The starting design was a 64-residue helical minibinder that had no well-defined position on its target, the protein ApaG from Erwinia tasmaniensis. All structures and binding changes described here were computed predictions, not laboratory measurements.

Target sequence: MNDTPRVCVQVQSAYIESQSAPEEERYVFAYAVTIRNVGRIAVQLIGRYWLITNGNGRETEVQGEGVVGEQPHIEPGGEYQYTSGAVLETPIGTMQGHYQMIDADSENFRVEIPVFRLAIATHIH

Starting binder sequence: QSLREIIQQFLQELQEAAKRDPKAGRKKLREQVSYLFKEYGPDNPEVKQFIELAVEIMFPYLFQ

A model of the two together, with the target as the first chain:
């Protein structure tokens, strides 16, 4: 039972042209994350880790408590959505990572965030 | 109420919330995106346009 996925993560990203300045090698992206509890036990998101890779291969790590200033509880069948931003020095890159979770039985676990692309072209879905 | 009218109202509400308090702005944006994703889907071009405009309003407060 515990090796069955309890939490699913989906991400949609968008390039933010108005906040970007390619001539200054600044490319701003938004990413909207939807986190669904598909298990039977409530969970709480307590931490995040991101690995951000630019188009030139440079990596940046981000970690911290919660997301967007919150450590949300997500009931079985429920979801939590948030939107945040990333700044790249190249017009394409990737993000991946994990959330640190704790369930209502006080068990810690990680939820992997599958790699997704950040790119100027809207052809990448 | 058309999606365009909803988006215009959402952007105005977001701007007002963000002026008062960055936390209020983030909470408002979360509610607005959740609604638009459920009602219209995340791939809807007008919903994507909303996200672009909303991030412009929230730019100082939207980082990983």

Each mutant was made from, and compared with, the best binder so far, called the parent.

## Mutant 1: Leu29 and Glu52

Changing leucine 29 to tyrosine in helix 2 and glutamate 52 to lysine in helix 3 gave a mutant that scored below the parent. Neither design was placed reliably on the target, so contacts could not explain the drop.

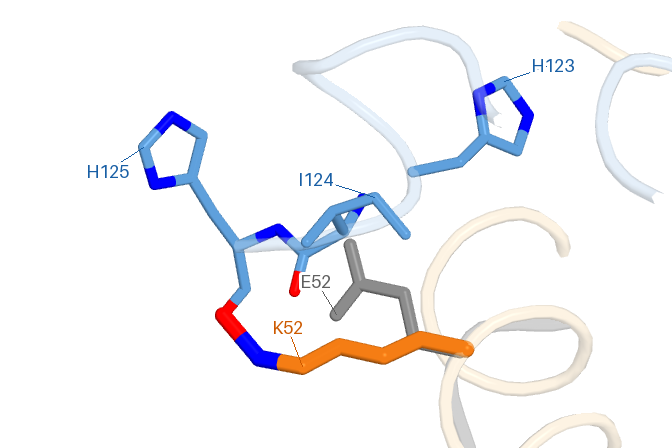
Glutamate 52 to lysine near target His123, Ile124 and His125, with the old binder overlaid on the new pose (old side chain gray, new orange, target residues blue). Only one of the repeated predictions is pictured each time, with dashes for its possible hydrogen bonds; the description keeps to bonds found in a majority of the models.

## Mutant 2: Ile51

Isoleucine 51 to phenylalanine, in helix 3, scored far above the parent. The binder now took a defined position, with Phe51 against target Ala14, Ala30, Ala32 and Thr83. These small strand residues probably leave a shallow hollow that a broad aromatic ring can fill. This mutant became the parent.

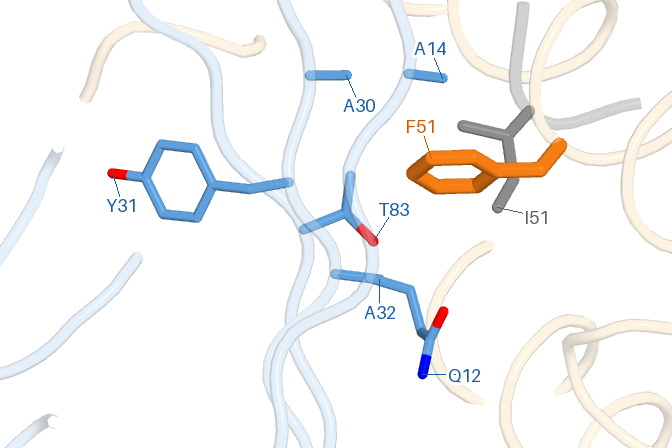
Isoleucine 51 to phenylalanine, with target Ala14, Ala30, Ala32 and Thr83.

## Mutant 3: Leu62

Leucine 62 to phenylalanine, in the binder's tail, scored far below the parent. Both side chains rested on target Thr83, but Phe62 lost the backbone hydrogen bond to target Ser84, and binder Phe63 left target Ala86 and Val87. The bulkier ring may have displaced the tail.

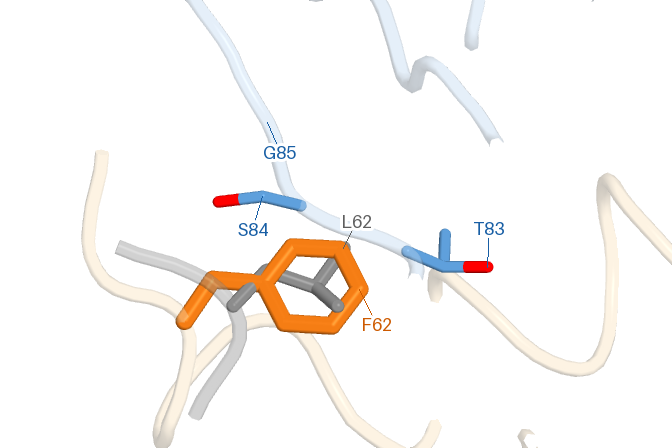
Leucine 62 to phenylalanine, with target Thr83, Ser84 and Gly85.

## Mutant 4: Arg4 and Phe59

Arginine 4 to glutamate in helix 1, paired with phenylalanine 59 to leucine in helix 3, scored far below the parent. The binder lost its defined position. Arg4 had made no lasting contact, whereas Phe59 had covered target Gln19 and Val28, so losing the ring was the likelier cause, though it was not tested alone.

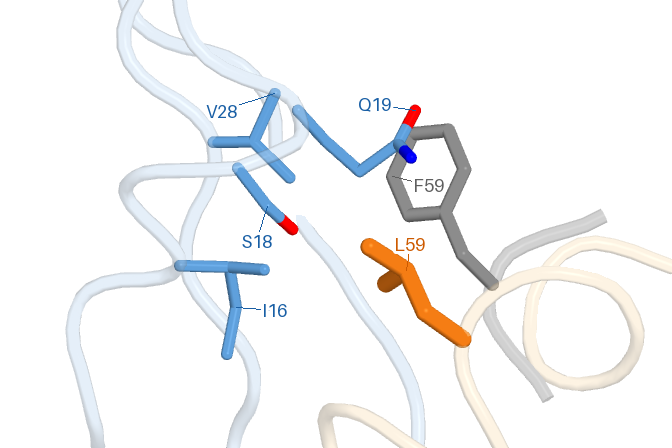
Phenylalanine 59 to leucine, with target Ile16, Ser18, Gln19 and Val28.

## Mutant 5: Asp43

Aspartate 43 to glutamate, in the loop before helix 3, scored about level with the parent and was not kept. Asp43 had only grazed target Gln12, and Glu43 found no steady partner.

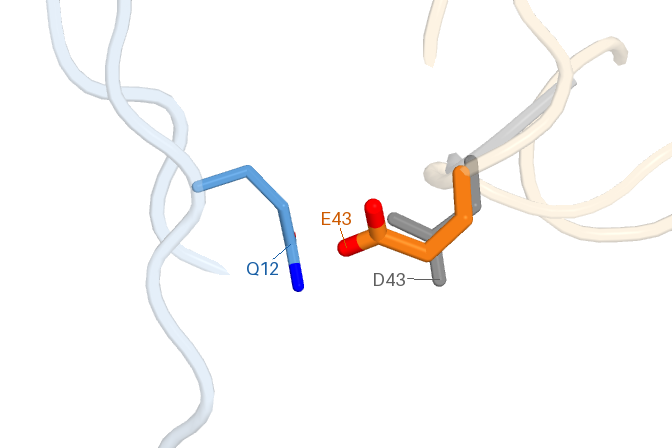
Aspartate 43 to glutamate, with target Gln12.

## Mutant 6: Lys38 and Glu52

With lysine 38 to arginine in helix 2 and glutamate 52 to isoleucine in helix 3, the mutant scored far above the parent. Lys38 had merely brushed target Glu79, while Arg38 formed a salt bridge with it. Glu52 had hardly reached target Ala14, while Ile52 lay against both Ala14 and Ile16, a nonpolar patch that plausibly suits a hydrocarbon better than a charge.

Binder Phe63 also gained target Val28, although binder Leu62 lost its hydrogen bond to target Ser84. Either mutation could have driven the improvement, and both were carried forward.

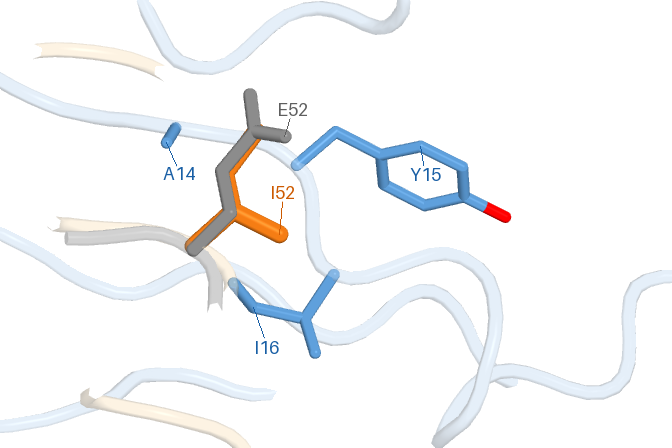
Glutamate 52 to isoleucine, with target Ala14, Tyr15 and Ile16.

## Mutant 7: Asp43

Aspartate 43 to serine scored much the same as the parent, which stayed in place. The loop's faint contact with target Gln12 vanished, and binder Leu62 regained its bond to target Ser84. Two neutral substitutions suggested that this side chain contributed little.

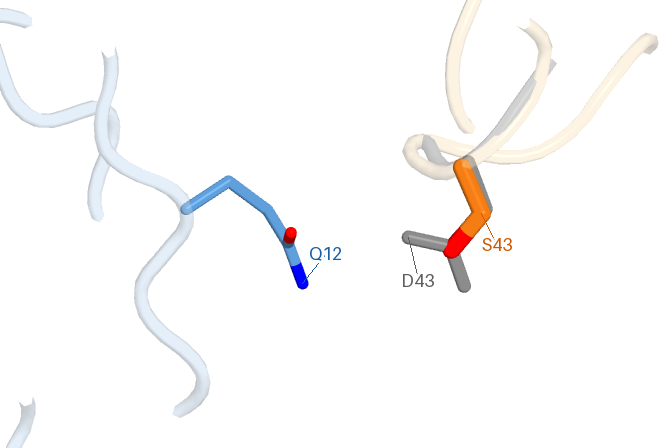
Aspartate 43 to serine, with target Gln12.

## Mutant 8: Arg30 and Ile52

Arginine 30 to leucine in helix 2 and isoleucine 52 to tryptophan in helix 3 together scored far below the parent. No reliable placement remained. Arg30 had formed a salt bridge with target Glu70 and hydrogen bonds to target Tyr80 and the Gln81 backbone, none of which a leucine side chain can make. Tryptophan may also have been too large for the target's Ala14 and Ile16 patch.

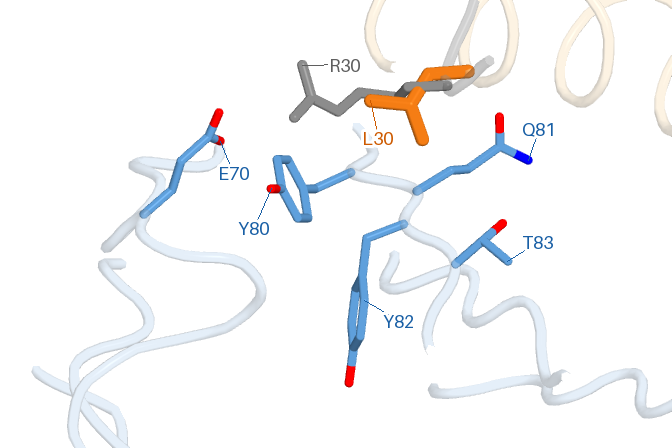
Arginine 30 to leucine, with target Glu70, Tyr80 and Gln81.

## Mutant 9: Arg26 and Leu29

Two helix 2 mutations, arginine 26 to tryptophan and leucine 29 to serine, scored far below the parent. Ser29 gave up leucine's contact with target Thr83, which Trp26 now touched where Arg26 had had no steady partner. Binder Arg30 stopped packing against target Tyr80, and binder Phe63 left target Val28. New contacts elsewhere apparently did not compensate, but neither mutation could be singled out.

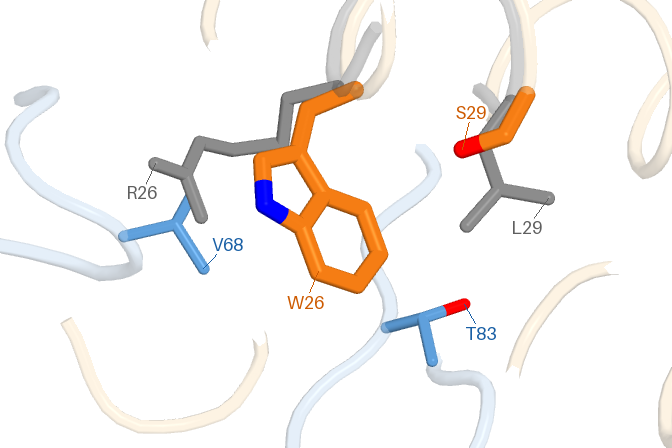
Arginine 26 to tryptophan and leucine 29 to serine, with target Val68 and Thr83.

## Mutant 10: Phe51 and Glu56

In helix 3, phenylalanine 51 to valine plus glutamate 56 to arginine scored far below the parent. The binder shifted: Val51 met target Gln12 instead of the alanine patch, and Arg56 leaned on target Ala14 in place of glutamate's hydrogen bond to target Ser18. Binder Phe37 slid from target Gln12 and Ala32 to Thr34 and Arg36. The ring, the hydrogen bond or both had probably held the helices in position.

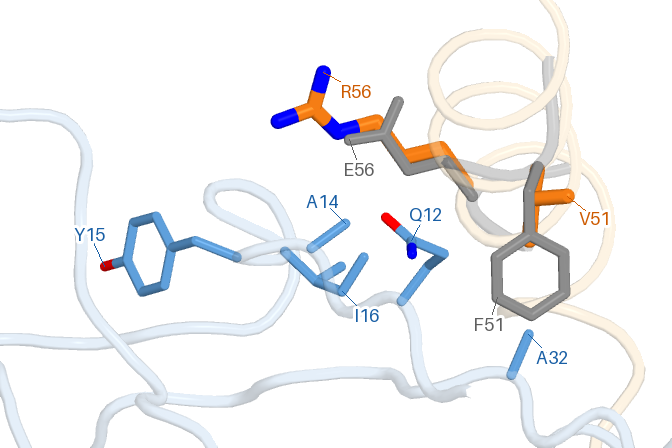
Phenylalanine 51 to valine and glutamate 56 to arginine, with target Gln12, Ala14 and Ala32 and the old binder overlaid on the new pose.

## Mutant 11: Gln1 and Phe51

Combining glutamine 1 to methionine with phenylalanine 51 to leucine gave a design that scored far below the parent. The binder's first residue made no steady contact in either form. Leu51 kept only target Ala32, losing Ala14, Ala30, Tyr31 and Thr83. As with isoleucine and valine, a nonpolar side chain seemed insufficient here without the ring's breadth.

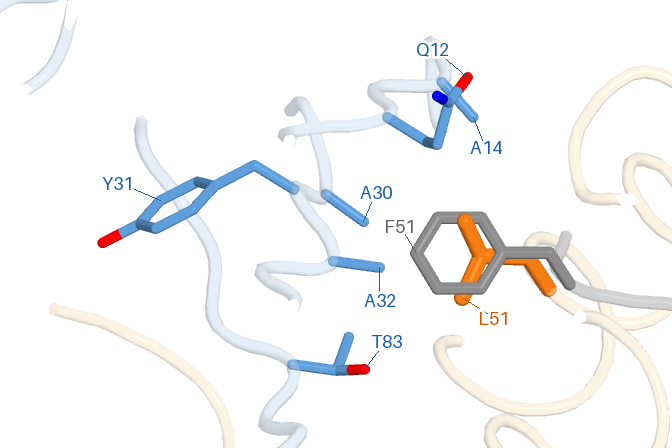
Phenylalanine 51 to leucine, with target Ala14, Ala30, Tyr31, Ala32 and Thr83.

## Mutant 12: Ser34 and Phe63

Serine 34 to lysine in helix 2, with phenylalanine 63 to tyrosine in the tail, scored below the parent. Lys34 rested against target Glu79, which Ser34 had only skimmed. Tyr63 kept target Gly85 and hydrogen-bonded to the Ala86 backbone, but lost Val28. The new bond may not have repaid the cost of removing water from the hydroxyl, though the lysine could also have been responsible.

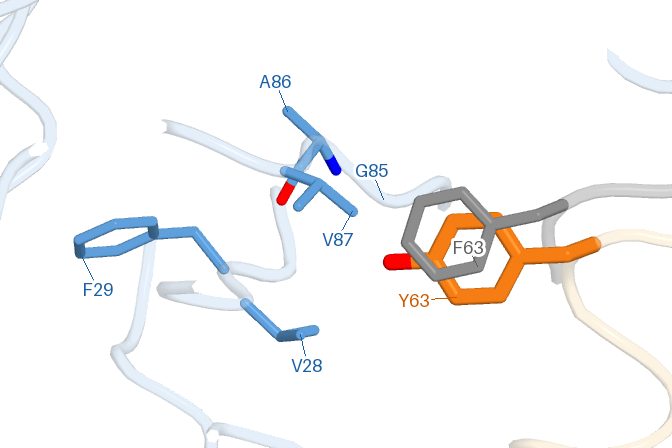
Phenylalanine 63 to tyrosine, with target Val28, Gly85 and Ala86.

## Mutant 13: Val55 and Gln64

Valine 55 to alanine in helix 3, with glutamine 64 to threonine at the chain's end, scored above the parent. Ala55 kept target Ile16 but lost Ala30, and Thr64 lightly touched target Val68 where glutamine had had no steady partner. Binder Leu62 gained packing and a backbone hydrogen bond with target Ser84, while binder Phe63 left target Val28. The smaller side chains may have let the tail settle against the strand. Both mutations were carried forward.

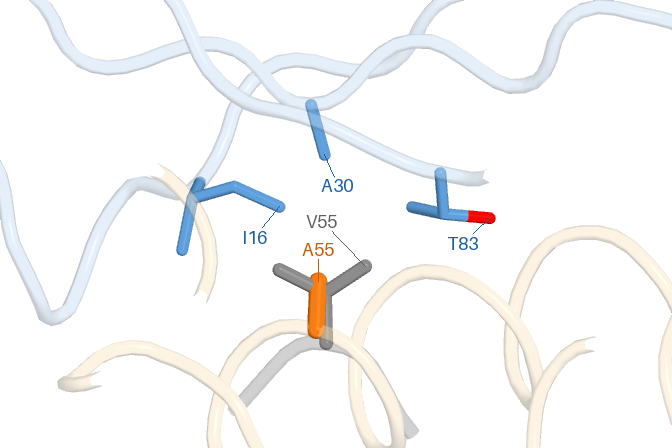
Valine 55 to alanine, with target Ile16, Ala30 and Thr83.

## Mutant 14: Gln32 and Phe59

Glutamine 32 to serine in helix 2 and phenylalanine 59 to methionine in helix 3 scored roughly even with the parent and were not kept. Binder position 32 stayed off the interface. Met59 preserved the contacts with target Gln19 and Val28 and added Ile16, suggesting that a long, flexible side chain could stand in for this ring.

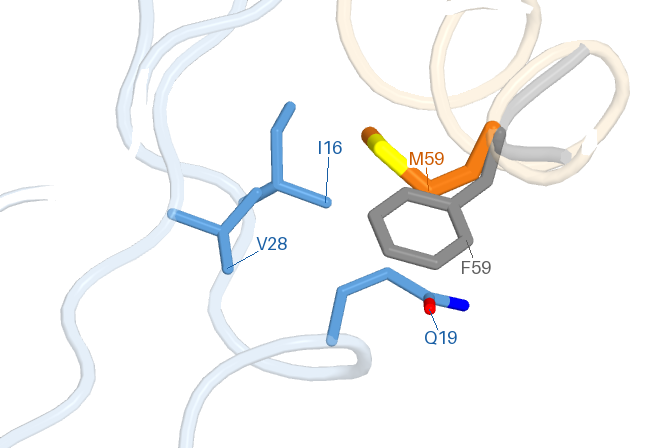
Phenylalanine 59 to methionine, with target Ile16, Gln19 and Val28.

## Mutant 15: Leu62

The tail mutation leucine 62 to valine scored below the parent. Val62 still touched target Ser84 but lost Thr83 and the backbone hydrogen bonds to Ser84 and Gly85, while binder Phe63 left target Ala86. Since larger and smaller replacements both fared worse, leucine's shape probably helped align the tail's backbone.

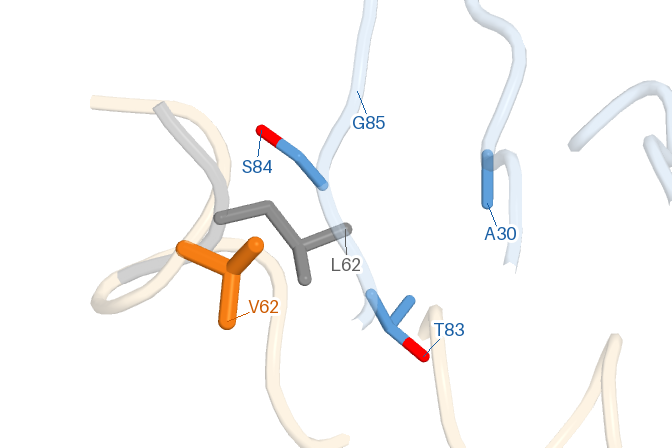
Leucine 62 to valine, with target Thr83, Ser84 and Gly85.

## Mutant 16: Pro42

Proline 42 to leucine, in the loop before helix 3, scored far below the parent. Both residues lay against target Gln12, so the contacts did not explain the loss. Proline's rigidity may have helped shape the loop.

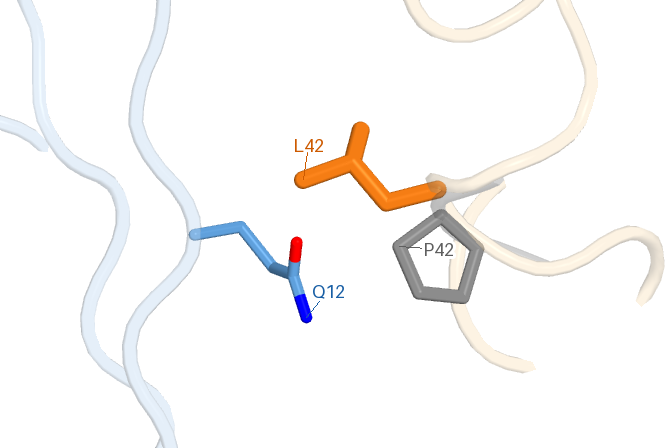
Proline 42 to leucine, with target Gln12.

## The final design

Mutant 13 was the best overall, scoring far above the start with a confidently predicted interface. It carried the new residues Arg38, Phe51, Ile52, Ala55 and Thr64.

Final binder sequence: QSLREIIQQFLQELQEAAKRDPKAGRKKLREQVSYLFREYGPDNPEVKQFFILAAEIMFPYLFT

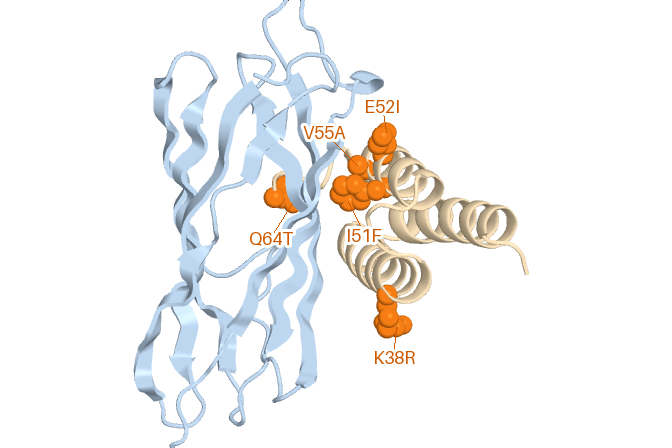
The final complex, with the target pale blue, the binder pale orange and side chains that differ from the start as orange spheres.

## What the predictions favored

The predictions favored a nonpolar face on helix 3, laid across the target's strands. The clearest preference was for Phe51 over target Ala14, Ala30 and Ala32. Beside it, binder Ile52 and the small Ala55 met target Ile16, though each arrived with a second mutation. Binder position 59 accepted phenylalanine or methionine against target Gln19 and Val28.

Around this center, the favored binder had Leu29 on target Thr83, positively charged Arg30 paired with target Glu70, and Glu56 hydrogen-bonded to target Ser18. Its Phe37 and Pro42 rested on target Gln12, and its Leu62 and Phe63 ran along the target strand from Thr83 to Val87. Binder position 43 tolerated both changes tried.

For predicted binding, the clearest things to avoid were a smaller aliphatic residue at binder position 51, phenylalanine or valine at 62, and leucine in place of Pro42. Serine at 29, leucine at 30 or 59, tryptophan at 52 and tyrosine at 63 also looked unfavorable, but were seen only in paired mutations.